Scientist: The target is a VOC domain-containing protein from Thermanaerothrix: MTPGFLGYRWLRRLLGNSANPTRGQLRQICLRVENLPLQRALFHEALGLPLLPPLKEKQVTFCLGDNLYLTLQEASLSEPNPSFPEIELTFEVTDLARVQSHLRLNGYNLERDAGGDLWYHPRSRIGVRLKPGSIPPASEGEGP

The starting nanobody, numbered sequentially, is: EVQLVESGGGLVQAGGSLRLSCVASGITISNRYMAWYRQPPGNERDWVATIYRGSTTYADSVKGRFTVSRDNAKNTLYLQMNSLEPEDTATYYCWDANTNIWGQGTLVTVSS

Predicted structure:
């Protein structure tokens, strides 16, 4: 005999129904491209997105709104390399350790680079970066 | 209604310091892509410094002298300007990339 309270939890699990807003928030997309001028023309000239400073020779960044940014990074892409993915997605997450554990259990590998920790999967062209979703510090950024 | 209001400009002797403030309303500035620009008299608006989350970048002409920061509790962006030179004379503007909104500017005059 299943009590009403236990039945509710069981039903929630069956429906895949976390009403809890613990999902990650996408904050940044990095695309590695071999023809930066072509792709810059699409986003800047055709779609009207302003170029964000600083202006760089092999990289451009655009704002897509809602604190979401698109970076195009010029790169030579000869063959698929899971640890140097064509697409990197940066998510802000509330429980960093739990998400990292989940990625590891699902076959993701971790690589550290200049941008921090990159999670990648051998069978995916999409890399993932994670940032903690938390109360911002009282002051952000100091000079170089 | 998004507004950015700069303050803290004024007349300062070469070698001196000023701290500019940009108070934002209608948005929460934390983790946003924001920048300082300046427009010298009779010249085009030039980029000075950018902040995005905890990362900062600077124009070569101000690197090591200027520091951009923000206070999320006060919803305020700052530009600390040290070792000021006459070439730093300009109207300084803060800018938010998400809204493409500019402040009204604050004038900084550096005398020799």

Colleague: Every structure and binding verdict here is computed rather than measured.

Scientist: Does mutating binder asparagine 98 to aspartate weaken or strengthen the association?

Colleague: Weakens it greatly, by prediction. In CDR3, Asn98 rests against target Cys63 and hydrogen-bonds to Tyr69 and the Asn67 backbone. Aspartate swaps a hydrogen-bond donor for a negative charge, but the mutant has no reliable pose to show whether that is the cause.

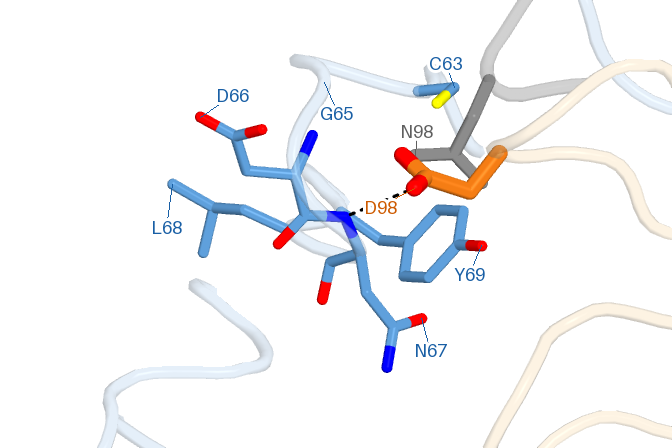
Binder asparagine 98 (gray) to aspartate (orange), with target residues including Cys63, Asn67 and Tyr69 in blue. Throughout, dashed lines are the polar contacts of just the one model drawn; a bond that most other predictions lack is treated as absent in the text.

Scientist: Does binding get worse or better with tyrosine 33 to serine?

Colleague: Far worse, the predictions say. This CDR1 ring lies against target Leu52, Pro53 and Tyr69 and hydrogen-bonds to the Pro53 backbone. The mutant cannot be placed confidently; serine is presumably too small to cover that hydrophobic patch.

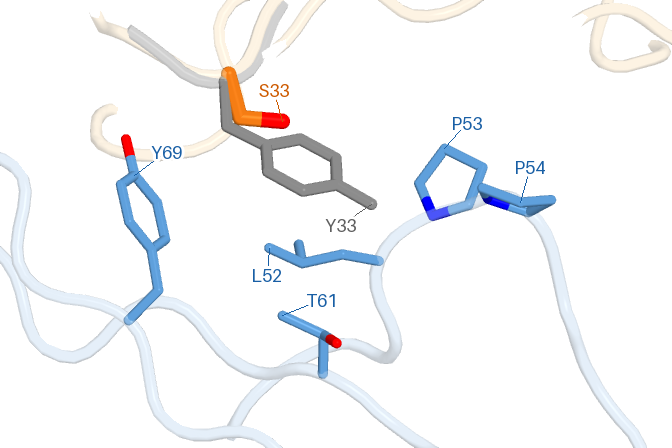
Tyrosine 33 to serine, overlaid on the parent's pose beside target Leu52, Pro53 and Tyr69.

Scientist: Is tyrosine 52 to phenylalanine bad news for binding?

Colleague: Yes, very bad news in the model. Binder Tyr52, in CDR2, leans on target Tyr69, and the mutant finds no dependable pose. Phenylalanine keeps the ring, so that contact doesn't explain the loss.

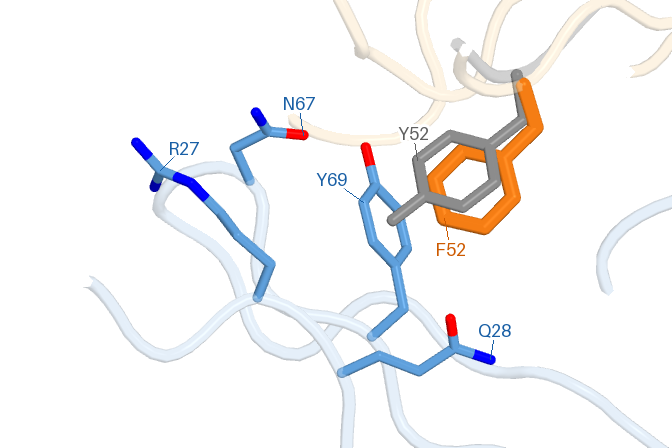
Tyrosine 52 to phenylalanine, near target Arg27, Gln28 and Tyr69.

Scientist: Could arginine 53 to phenylalanine, alanine 97 to serine and asparagine 98 to aspartate together cost some grip?

Colleague: No, the predicted grip tightens, and this becomes the parent. In CDR2, binder residue 53 trades a salt bridge with target Glu92 for packing against Arg27 and Lys131, whose long hydrocarbon stems can suit a ring. Binder Ser97 keeps alanine's contact with target Leu52 and adds a hydrogen bond to Tyr69. Binder Asp98 loses its Tyr69 bond but hydrogen-bonds to the backbone of target Asp66 as well as Asn67. No single mutation can take the credit, and aspartate failed alone, so its setting evidently matters.

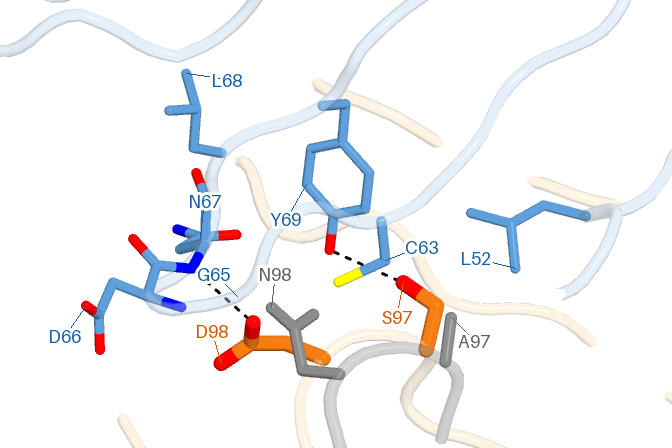
Asparagine 98 to aspartate and alanine 97 to serine, with target Leu52, Asp66, Asn67 and Tyr69.

Scientist: Does threonine 50 to valine weaken or strengthen the association?

Colleague: Strengthens it, as modelled, so valine joins the parent. Binder Thr50, in CDR2, touches target Pro54, while valine meets both Pro53 and Pro54. Replacing a hydroxyl with a methyl keeps the shape and probably suits those nonpolar rings better.

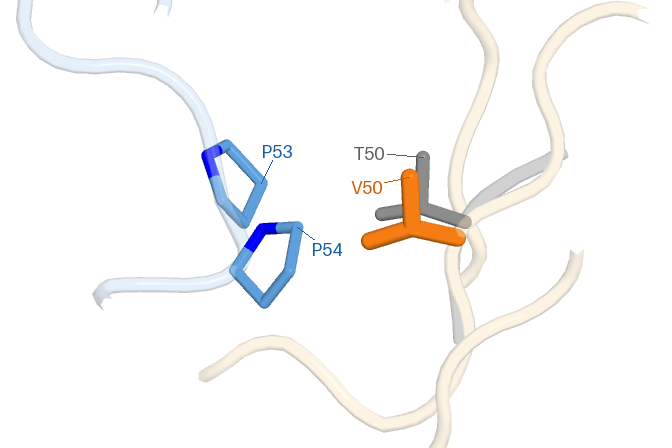
Threonine 50 to valine, beside target Pro53 and Pro54.

Scientist: Is binding worse or better with serine 30 to proline?

Colleague: Most likely neither, by prediction, so serine stays. This CDR1 residue hydrogen-bonds to target Ser134, whereas proline simply rests against it. That bond seems replaceable.

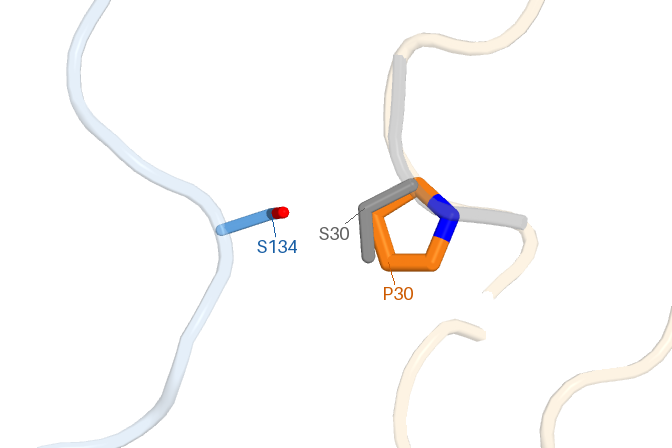
Serine 30 to proline, beside target Ser134.

Scientist: Would tyrosine 52 to serine be bad news?

Colleague: Yes, predicted binding falls. In this parent, binder Tyr52 lies against target Tyr69 and hydrogen-bonds to the Arg27 backbone. Serine makes no lasting contact, and binder Ser30 also loses its bond to target Ser134. The short side chain probably cannot span the gap.

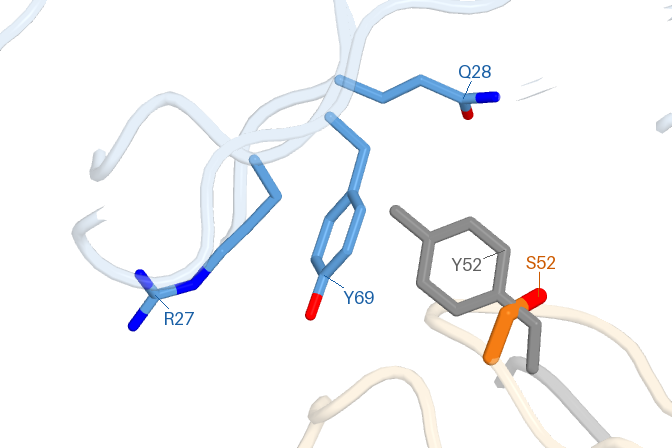
Tyrosine 52 to serine, with target Arg27, Gln28 and Tyr69.

Scientist: Could tyrosine 33 to phenylalanine, tyrosine 52 to histidine and aspartate 98 to asparagine loosen the grip?

Colleague: Yes, the modelled grip loosens. Binder Phe33 keeps the ring's packing but has no hydroxyl for the target's Pro53 backbone. Binder His52 touches target Gln28 and Tyr69 but drops the Arg27 bond. Binder Asn98 retains the backbone bonds to target Asp66 and Asn67, though it is uncharged. The blame cannot be divided among them.

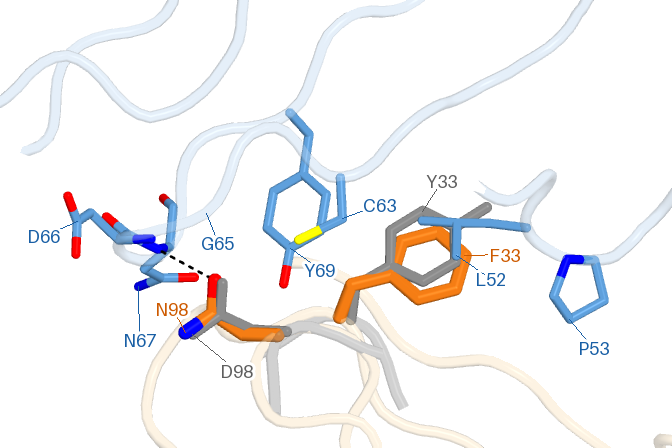
Aspartate 98 to asparagine and tyrosine 33 to phenylalanine, with target Pro53, Asp66, Asn67 and Tyr69.

Scientist: Does phenylalanine 53 to tyrosine weaken or strengthen the association?

Colleague: Weakens it sharply, in the prediction. Binder Phe53 lies against target Arg27 and Lys131. Tyrosine keeps Lys131 and hydrogen-bonds to Glu92, but leaves Arg27. Meanwhile binder Asn31 loses its own bond to target Glu92, and binder Ser30 its bond to target Ser134. The added hydroxyl may compete with Asn31, gaining one bond at the expense of others.

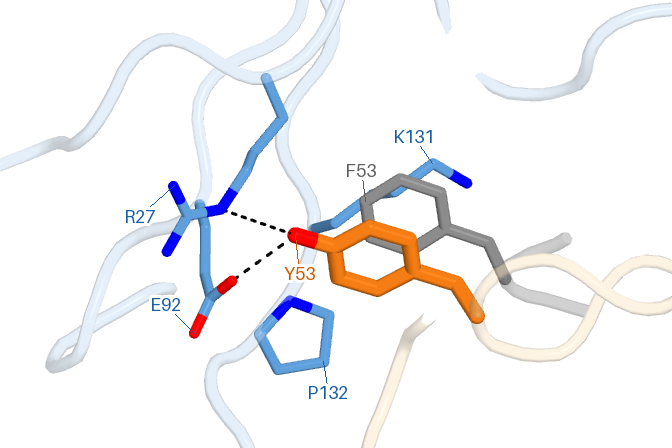
Phenylalanine 53 to tyrosine, among target Arg27, Glu92 and Lys131.

Scientist: On the current parent, is binding worse or better with tyrosine 52 to phenylalanine?

Colleague: Better, the model says, and phenylalanine is carried forward. The ring gives up its bond to the target's Arg27 backbone and sits against Gln28 and Tyr69. Binder Asn31 now bonds to target Arg27 through its own backbone and packs against Glu92, although binder Ser97 and Asp98 each lose some packing. The same mutation failed badly in the starting nanobody, so the intervening changes seem to make the hydroxyl dispensable.

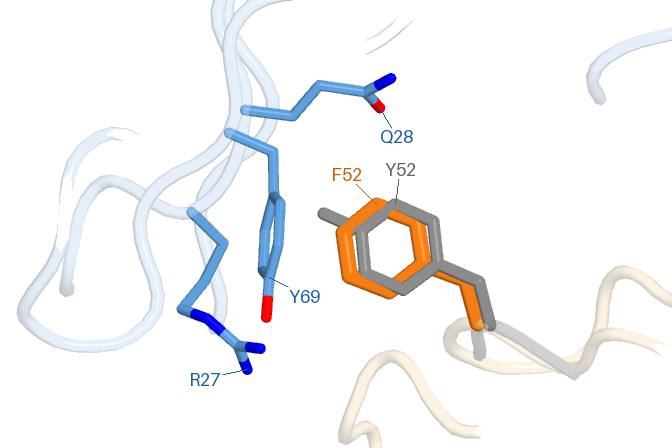
Tyrosine 52 to phenylalanine, beside target Arg27, Gln28 and Tyr69.

Scientist: Are asparagine 31 to threonine, tyrosine 33 to lysine and serine 97 to arginine bad news together?

Colleague: Yes, predicted binding drops steeply, with no trustworthy pose. In the parent, binder Asn31 in CDR1 hydrogen-bonds to target Arg27, Glu92 and the Pro132 backbone, binder Tyr33 covers the hydrophobic patch, and binder Ser97 bonds to target Tyr69. Threonine has less reach, and two long, charged side chains may fit poorly near that patch, but none is tested alone.

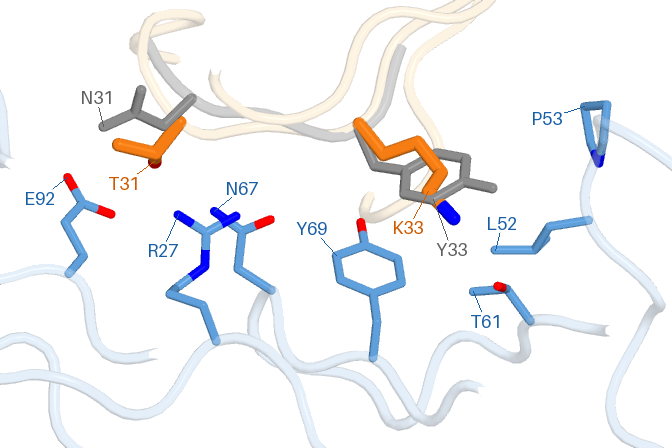
Tyrosine 33 to lysine and asparagine 31 to threonine, overlaid on the parent's pose near target Arg27, Pro53, Tyr69 and Glu92.

Scientist: Could arginine 32 to histidine, phenylalanine 53 to lysine and aspartate 98 to leucine cost some grip?

Colleague: Yes, a great deal of the predicted grip, and the pose is uncertain. Binder Arg32, in CDR1, only grazes the target. Binder Phe53, however, nestles among target Arg27, Thr90, Glu92 and Lys131, where lysine would bring another positive charge. Leucine's side chain cannot hydrogen-bond to the target's backbone as aspartate's can. Any of the three could contribute.

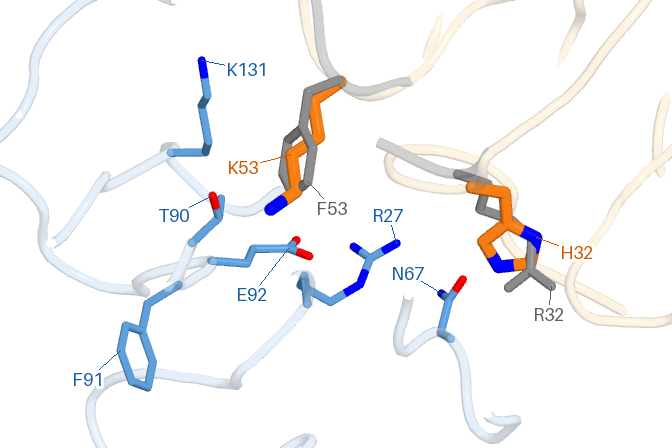
Phenylalanine 53 to lysine and arginine 32 to histidine, overlaid on the parent's pose near target Arg27, Glu92 and Lys131.

Scientist: Do asparagine 31 to valine, tyrosine 33 to threonine and valine 50 to isoleucine weaken or strengthen the association?

Colleague: They are predicted to weaken it greatly, and the nanobody shifts. Binder Val31 loses asparagine's bonds, making only a backbone bond to target Asn67. Binder Thr33 bonds to target Tyr69 but leaves Pro53 and Thr61, while binder Ile50 moves off target Pro54 toward Leu52. With everything moving, no one mutation can be singled out.

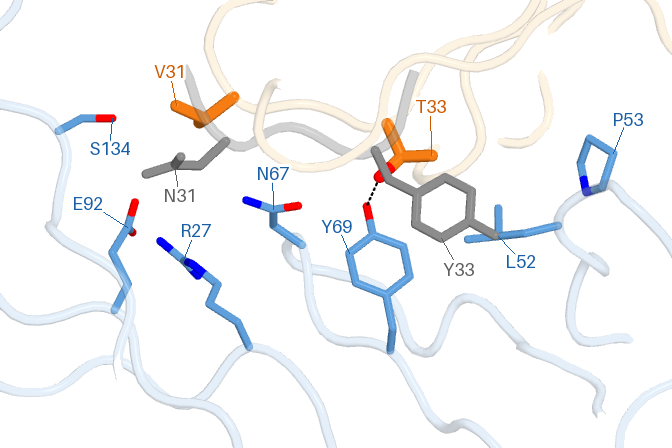
Tyrosine 33 to threonine and asparagine 31 to valine, with target Leu52, Asn67, Tyr69 and Glu92.

Scientist: Does binding get worse or better with aspartate 98 to glycine?

Colleague: Worse, as computed. Binder Asp98 hydrogen-bonds to the backbone of target Asp66 and Asn67, while glycine just brushes the region. In this parent, that target loop appears to need a polar side chain reaching into it.

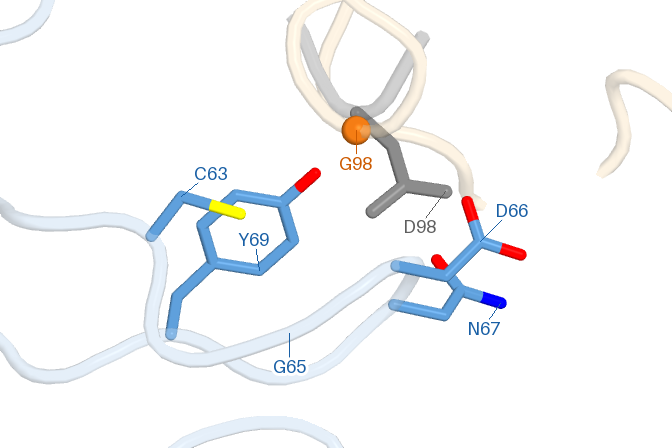
Aspartate 98 to glycine, near target Asp66, Asn67 and Tyr69.

Scientist: Is threonine 28 to isoleucine bad news?

Colleague: No, neither good nor bad by prediction, so threonine stays. In CDR1, it skims target Ser134 and Pro137, and isoleucine skims only Pro137. The position is probably too peripheral for this swap to matter.

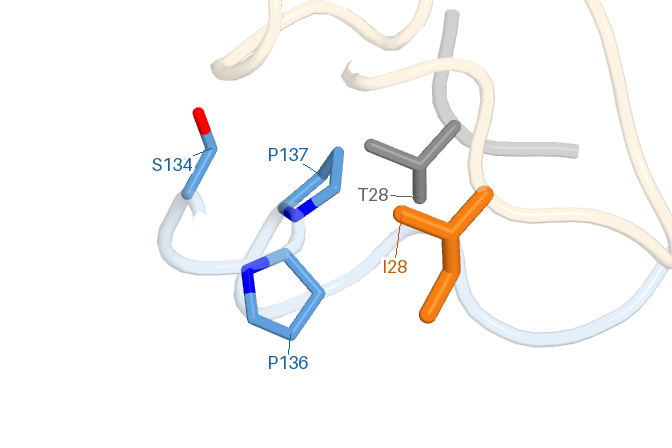
Threonine 28 to isoleucine, near target Ser134 and Pro137.

Scientist: Which design comes out best overall?

Colleague: The one carrying Val50, Phe52, Phe53, Ser97 and Asp98. Its interface is confidently modelled, and it is predicted to bind far better than the start: EVQLVESGGGLVQAGGSLRLSCVASGITISNRYMAWYRQPPGNERDWVAVIFFGSTTYADSVKGRFTVSRDNAKNTLYLQMNSLEPEDTATYYCWDSDTNIWGQGTLVTVSS

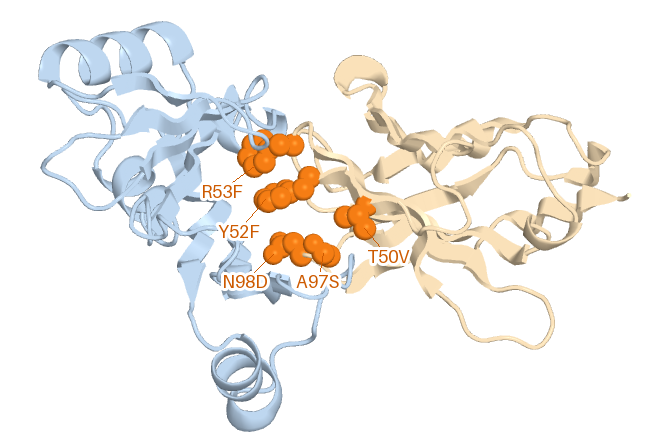
The final complex, target pale blue and binder pale orange, with side chains that differ from the start as orange spheres.

Scientist: What does this target want from a binder?

Colleague: The predictions favor hydrophobic cover over target Leu52, Pro53 and Pro54, supplied by binder Tyr33 and Val50 along with Tyr37, Trp47 and Trp95. In the final setting, they favor phenylalanine at binder position 52, against target Gln28 and Tyr69, and at 53, between target Arg27 and Lys131. Polar side chains complete the interface: binder Asn31 for target Glu92, binder Ser97 for target Tyr69, and binder Asp98 for the backbone of the target's Asp66–Asn67 loop.

Binder positions 28 and 30 tolerate the swaps tried. The predictions argue against shrinking the rings at 33 or 52, adding a hydroxyl at 53, or removing the side chain at 98. They also warn against judging a mutation apart from its neighbours, since Phe52 and Asp98 each fail alone on the starting nanobody yet belong to the best design.